Biochemist: The target is an SCP2 domain-containing protein from Pseudomonadota.

Its sequence is: MSLHPELAEHIEQAFPGRLAAPPQVAQDALTLILDNGVMLTVHYAAEDAYSLRWRTGLGPDAAEMGIDTAPTHPELATAPNHLHLDDGRVVPDPVTRVGANAAANLAALVEALLHDPLMKDKTA

The starting minibinder is: SPEKERELRELAKKYPLEYDGFEFYRWAIENARSPKQRERAESAFEEVKAKNRELFELYERLLA

Computed backbone of the complex, before any changes:
Amino acid sequence: MSLHPELAEHIEQAFPGRLAAPPQVAQDALTLILDNGVMLTVHYAAEDAYSLRWRTGLGPDAAEMGIDTAPTHPELATAPNHLHLDDGRVVPDPVTRVGANAAANLAALVEALLHDPLMKDKTA
Amino acid sequence: SPEKERELRELAKKYPLEYDGFEFYRWAIENARSPKQRERAESAFEEVKAKNRELFELYERLLA
């Protein structure tokens, strides 16, 4: 079974009133729209293999960022997972941990995105 | 070829988010631990390819 339905239920329960719309679950994705305009797309291929992408708002100038576990940055301290910043840099992931529970990782990301979609406080 | 390898590195620098998306799904498919896990990764990859068709076609040509 896909992890996405359970993750949707968890996020709804953990963040009441902070979602702009009900979570949208497809067989291969979970989409969350936060009340600050962030649109987050969640792809879990396995517990330890995920791609988490978000836009910082709905306008044409919105930044696109993400955290993923692609093995493309083995030099980073948090490899395989890493964070793509809005300026194109790739940095250590300050939010998720490979090996942590998927619900815990996603809740930590939602919390961070509600606070600061650009993650400037976590990546200074 | 050396030329294709250089072009692939330039692609990864110019479009790091999209490049890592392609690499992520390739890895997930290659390392799937069940048929269902593979099927979901393949389905998700097809959506990512569709959203980034021209870039994926270039990426695929450079891998050849």

Structural biologist: Every structure and outcome here reflects a model's prediction of the interface, not a laboratory measurement.

Biochemist: What happens with R to S at binder position 40, plus N to S at 52?

Structural biologist: The pair is predicted to impair binding severely. In helix 3, R40 rests against target M1 and S2, whereas the short serine only grazes target D28. Binder W27 also loses target A49. Loop position 52 makes no lasting contact either way, so I suspect the arginine's removal.

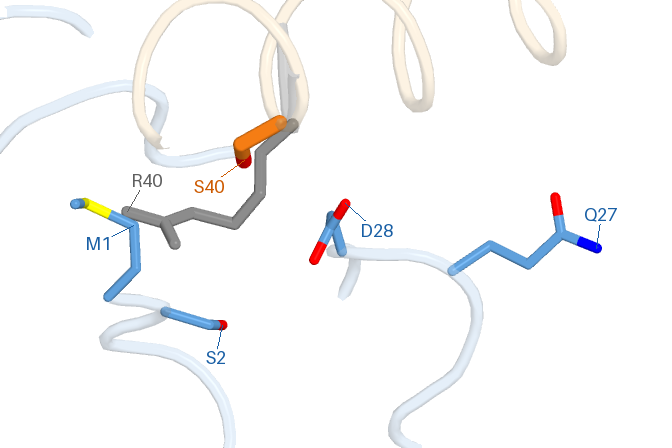
R to S at position 40, old side chain gray and new orange, with target M1, S2 and D28 in blue. Throughout, dashed lines are the polar contacts of just the one model drawn; some don't hold up in repeat predictions, and the text doesn't count them.

Biochemist: And L to D at position 17, with D to A at 20?

Structural biologist: That candidate is expected to be a far weaker binder, with no reliable placement. In helix 2, L17 lies against target R53, E64 and H84, while D20 hydrogen-bonds to target T72, H73, H82 and H84. Alanine's side chain cannot make those bonds, and aspartate at 17 may repel E64.

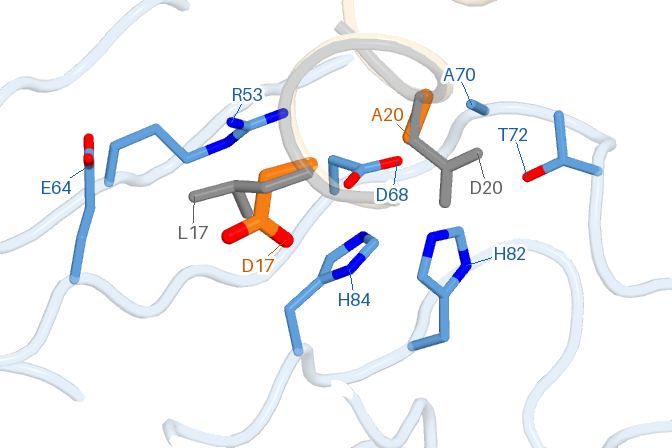
L to D at position 17 and D to A at 20, overlaid on the earlier pose near target R53, E64 and H84.

Biochemist: What about D to N at position 20 and F to Y at 24?

Structural biologist: The modelled interaction gets much weaker, and the pose is uncertain. Asparagine replaces a hydrogen-bond acceptor with a donor, and tyrosine adds a hydroxyl where F24 meets target A49, Y50 and S51. Either could be responsible.

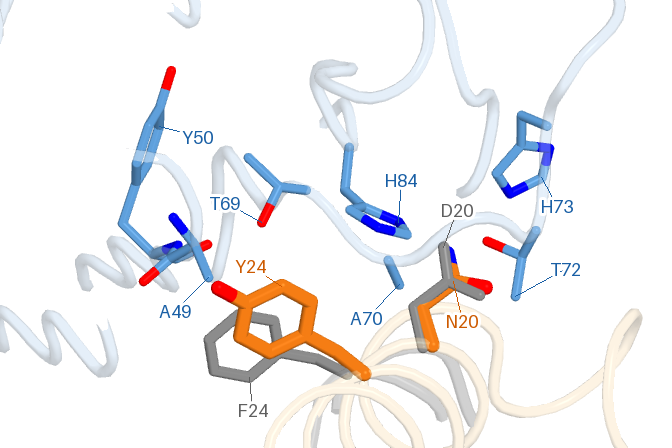
D to N at position 20 and F to Y at 24, overlaid on the earlier pose near target Y50, T72 and H84.

Biochemist: L to I at position 17, with A to L at 28?

Structural biologist: By the model, this is far less likely to bind, and it finds no clear orientation. Isoleucine's branching may fit poorly beside target R53, or leucine may crowd target A45, which binder A28 just brushes.

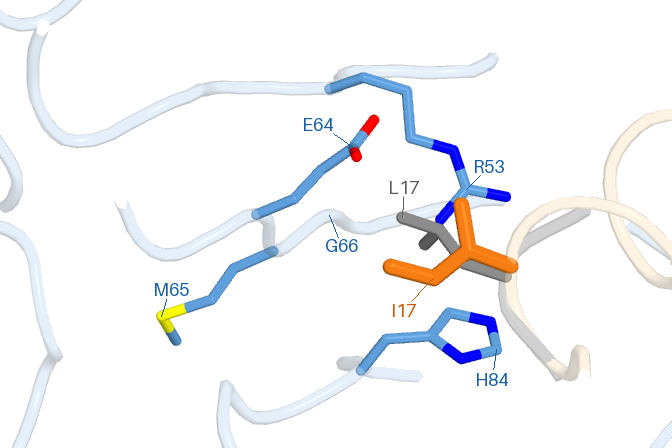
L to I at position 17, beside target R53, E64 and H84.

Biochemist: How about A to G at position 12 and A to S at 44?

Structural biologist: Predicted binding falls sharply. Position 44 keeps its light touch on target H43 and adds one on D28, while binder Y25 loses its packing against H43. These small shifts hardly explain the drop. Position 12 has no steady contact, though glycine could loosen helix 1.

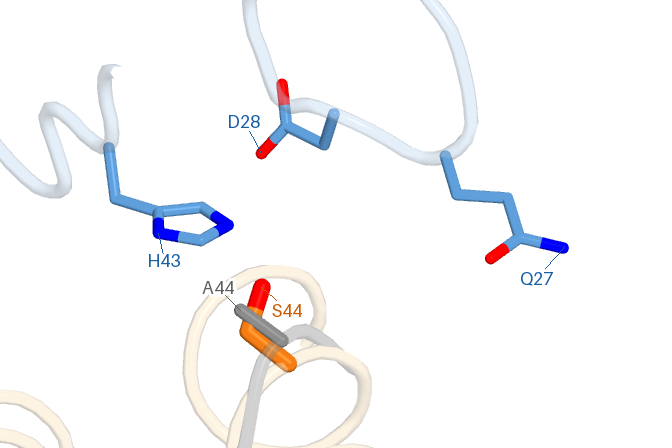
A to S at position 44, beside target Q27, D28 and H43.

Biochemist: And L to W at position 17 alone?

Structural biologist: It is predicted to impair binding greatly, leaving no dependable pose. The bulky indole probably cannot fit leucine's place among target R53, E64 and H84.

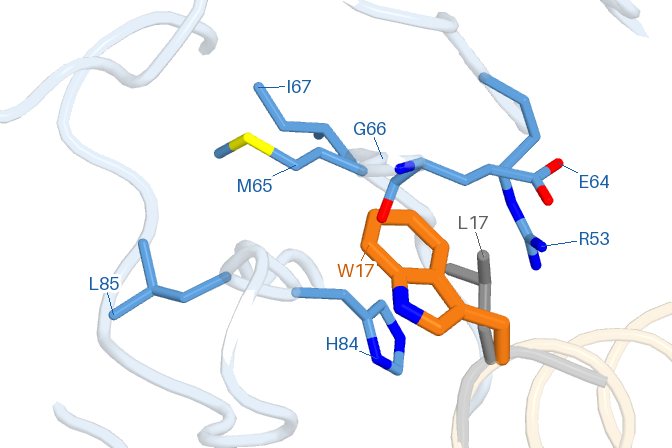
L to W at position 17, overlaid on the earlier pose near target R53, E64 and H84.

Biochemist: Q to I at position 37, plus A to Y at 44?

Structural biologist: We expect a much weaker binder, and its placement is unclear. In helix 3, Q37 skims target A45 and A46, and A44 skims target H43. Tyrosine may be too large there, but the swaps aren't separated.

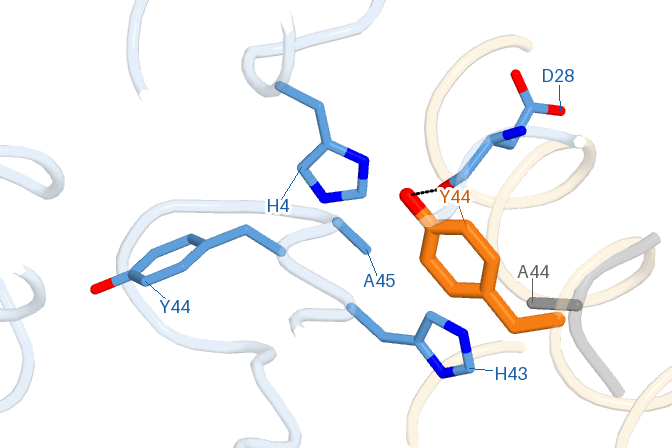
A to Y at position 44, beside target D28, H43 and Y44.

Biochemist: What of P to L at position 16 and D to Q at 20?

Structural biologist: The modelled interaction weakens drastically, with no settled pose. P16 only grazes target H84, G88 and V90. The longer, neutral glutamine plausibly disrupts D20's hydrogen bonds, although losing proline could also alter helix 2.

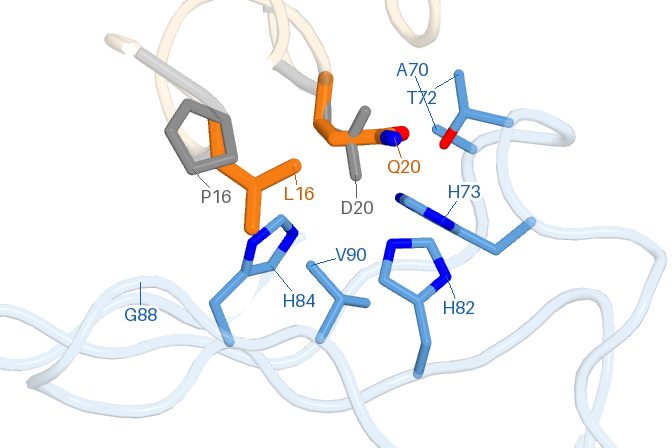
P to L at position 16 and D to Q at 20, overlaid on the earlier pose near target T72, H84 and V90.

Biochemist: E to Y at position 23, with E to G at 47?

Structural biologist: The model finds binding far less likely and cannot place this candidate reliably. E23 leans on target T72, where a ring may not fit. Binder E47 has no stable contact, but glycine might destabilize helix 3.

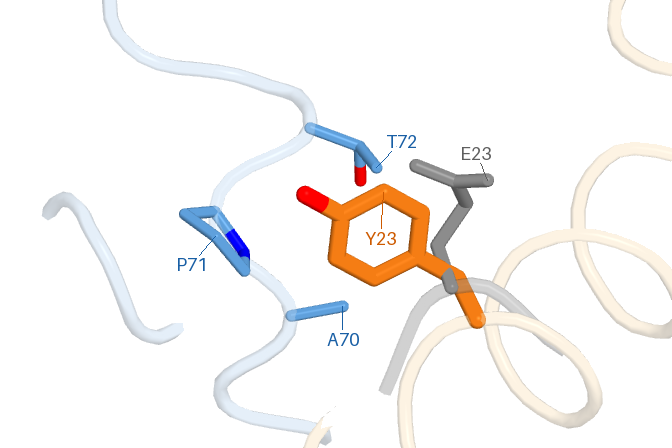
E to Y at position 23, beside target A70, P71 and T72.

Biochemist: What does A to L at position 44 do?

Structural biologist: It is predicted to impair binding. Leucine presses against target D28 and H43, and binder R40 gains a hydrogen bond to the backbone of target A45. However, R40 loses target S2, and binder W27 loses target A49. The extra bulk may shift the binder.

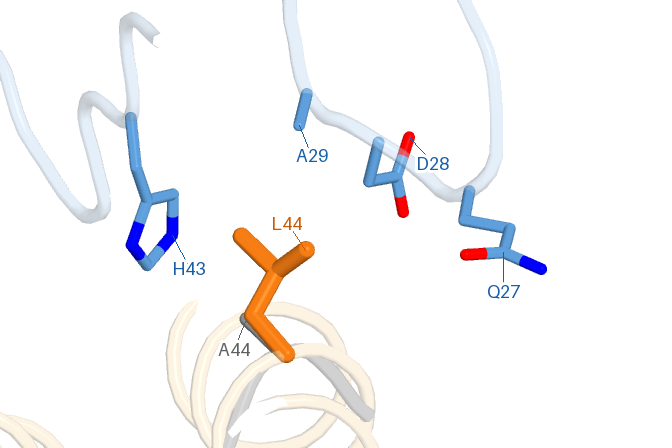
A to L at position 44, beside target Q27, D28 and H43.

Biochemist: And A to S at position 44 by itself?

Structural biologist: That is predicted to improve binding, and replaces the starting design as the baseline. Serine lightly touches target Q27 as well as H43, so a small polar group seems to suit this polar patch. The earlier pair's drop therefore probably involves glycine at 12.

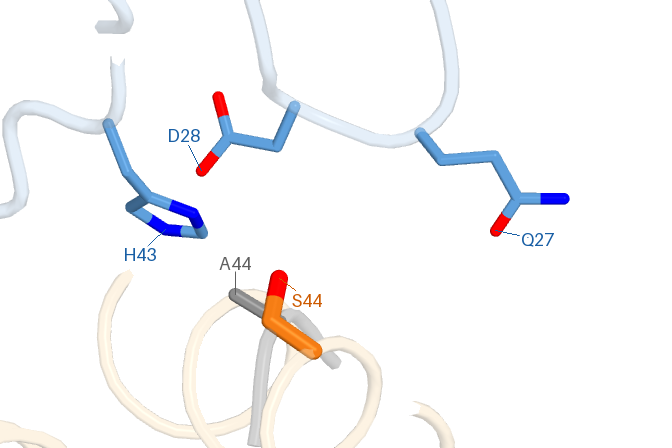
A to S at position 44, beside target Q27, D28 and H43.

Biochemist: From there, D to H at position 20 and S to T at 43?

Structural biologist: Expected binding is far weaker, without a trustworthy pose. S43 merely brushes target Q27, so I suspect that the histidine ring cannot reproduce D20's bonds to target T72 and the nearby histidines.

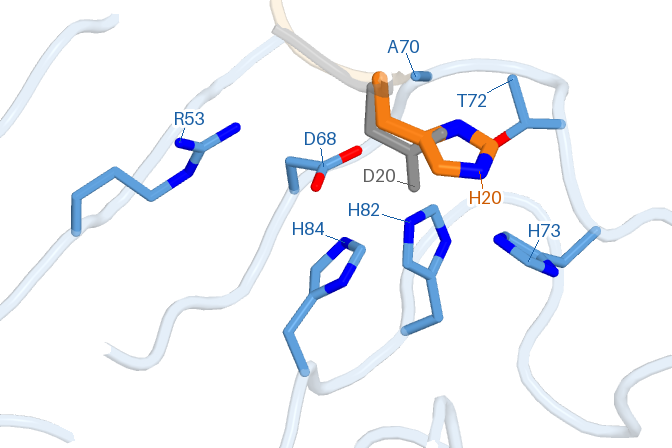
D to H at position 20, overlaid on the earlier pose near target T72, H73, H82 and H84.

Biochemist: G to R at position 21, with Y to W at 25?

Structural biologist: The modelled interaction gets stronger, and both swaps join the baseline. Glycine scarcely reaches target R53; arginine lies against it despite their like charges and forms a salt bridge with target E64. Tryptophan gives up tyrosine's hydrogen bond to target H43 but covers both H43 and A45. Either gain might offset binder D20 losing its contact with target A70 and its bond to H73.

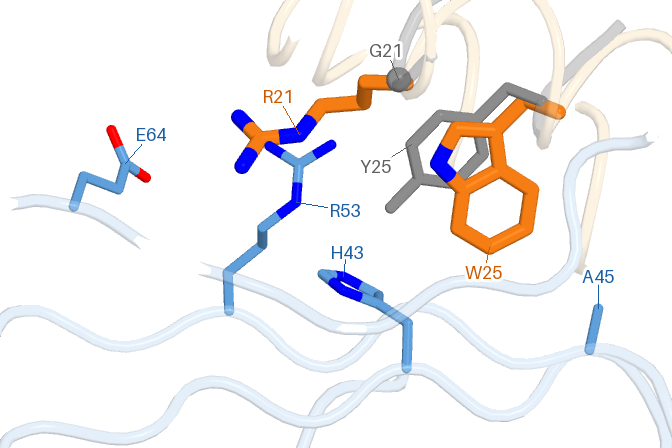
G to R at position 21 and Y to W at 25, beside target H43, A45, R53 and E64.

Biochemist: What about R to S at position 40 alone, on this baseline?

Structural biologist: It is expected to be a weaker binder. Here R40 contacts target M1 and S2, hydrogen-bonds to M1's backbone and forms a salt bridge with target D28. Serine offers only a hydrogen bond to D28, suggesting that reach and charge matter.

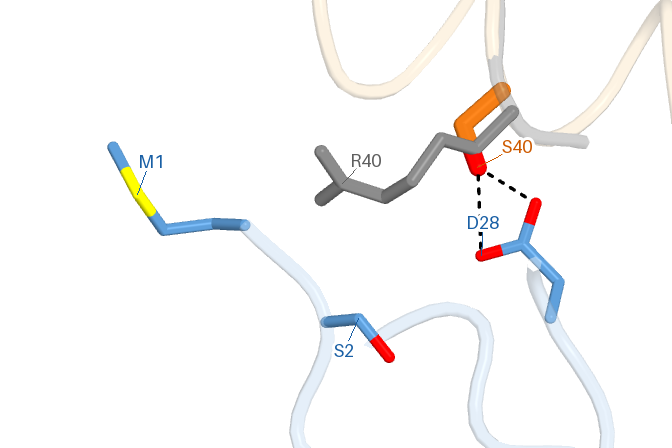
R to S at position 40, beside target M1, S2 and D28.

Biochemist: L to F at position 17, plus W to H at 27?

Structural biologist: By the model, that is less likely to bind. Phenylalanine retains leucine's contacts and adds target M65, but the smaller histidine keeps target P71 while losing A49. Binder R21 also loses its salt bridge to target E64. Those losses may outweigh the gain.

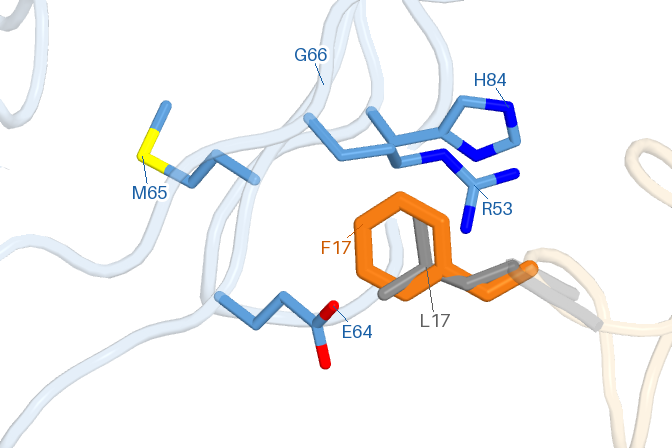
L to F at position 17, beside target R53, E64, M65 and H84.

Biochemist: How about F to N at position 24 and R to K at 33?

Structural biologist: The modelled interaction gets far weaker, with no convincing pose. Polar asparagine probably cannot replace the ring's packing against target A49 and Y50. Binder R33, in a loop, forms a salt bridge with target D48; lysine keeps that charge, so it seems the lesser suspect.

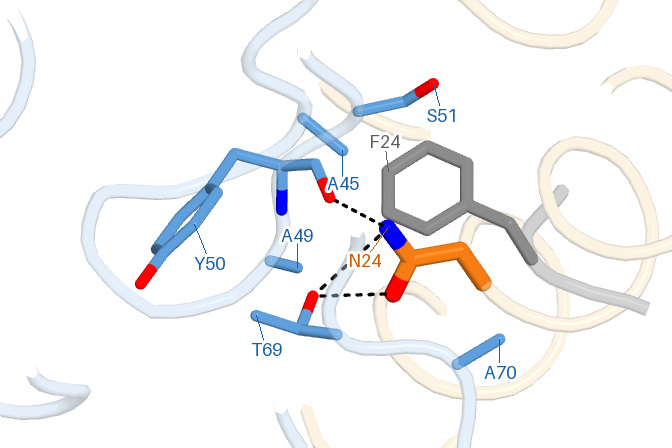
F to N at position 24, beside target A49, Y50 and S51.

Biochemist: And R to L at position 21, with F to V at 24?

Structural biologist: This is expected to be a stronger binder, and becomes the baseline. Position 21 trades target R53 and E64 for H43, while valine keeps target A49 and Y50 and trades S51 for A70. Binder E18 gains a salt bridge to target R53, and binder W25 reaches target Y44, although binder L17 loses its backbone hydrogen bond to R53. Relieved charge repulsion or a closer fit could explain it; neither swap is isolated.

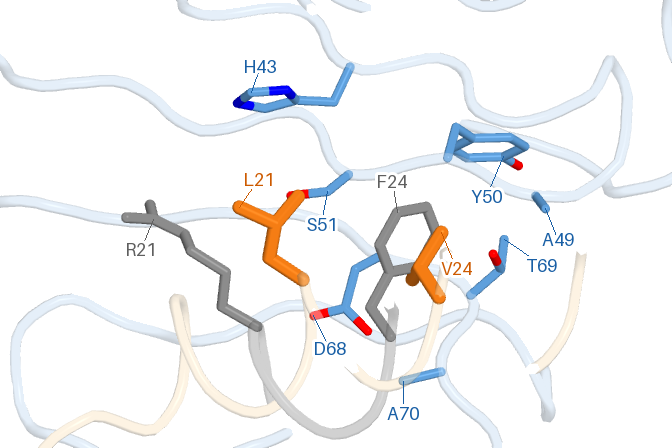
R to L at position 21 and F to V at 24, beside target H43, A49, Y50 and A70.

Biochemist: What about L to N at position 21, with A to F at 28?

Structural biologist: The pair is predicted to impair binding severely, leaving the placement in doubt. Asparagine may lose leucine's packing against target H43, and phenylalanine may be too bulky where binder A28 sits against target A45.

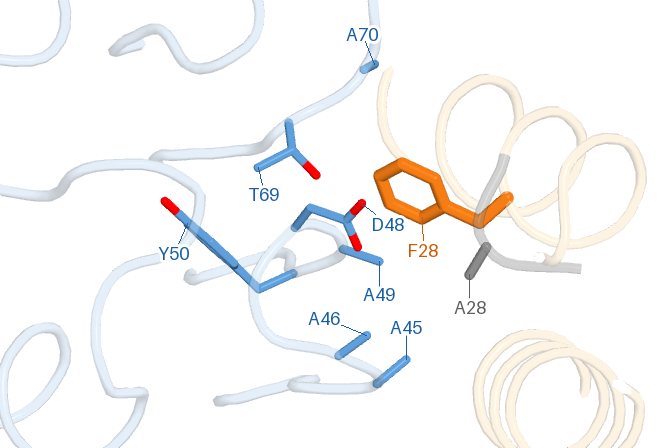
A to F at position 28, beside target A45, A46 and A49.

Biochemist: Which design comes out best overall?

Structural biologist: The one carrying L21, V24, W25 and S44. It is expected to be a far stronger binder than the start, and its interface is confidently predicted.

Its sequence is: SPEKERELRELAKKYPLEYDLFEVWRWAIENARSPKQRERAESSFEEVKAKNRELFELYERLLA

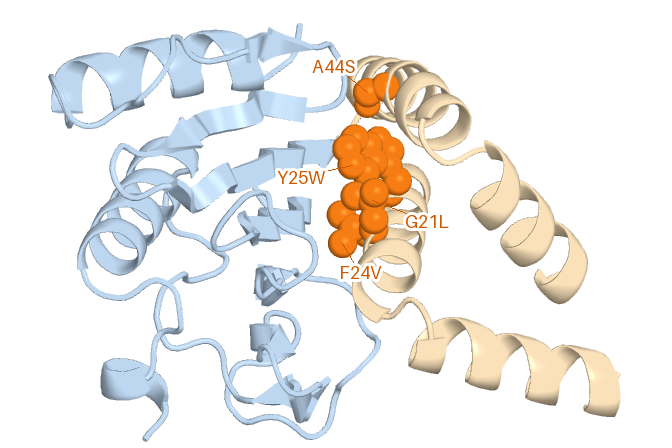
The final complex, target pale blue and binder pale orange, with side chains that differ from the start as orange spheres.

Biochemist: So what does this target want from a binder?

Structural biologist: The predictions favor an interface carried by helix 2, with aspartate at 20 hydrogen-bonding to target T72, H82 and H84. Around it they favor nonpolar side chains of moderate size: leucine at 17 against target R53, E64 and H84, leucine at 21 against H43, and valine at 24 against A49, Y50 and A70. Tryptophan at 25 covers target H43 to A45, tryptophan at 27 covers A49 and P71, and glutamate at 18 pairs with R53. In helix 3, they favor a long arginine at 40 reaching target M1 and a small serine at 44 beside Q27, while lysine at 51 pairs with D28.

They disfavor tryptophan at 17, serine at 40 and bulk at 44. Replacing the aspartate at 20, or adding polar groups at 24, bulk at 28 or glycine within helices, also looks unfavorable, though that evidence comes only from paired swaps.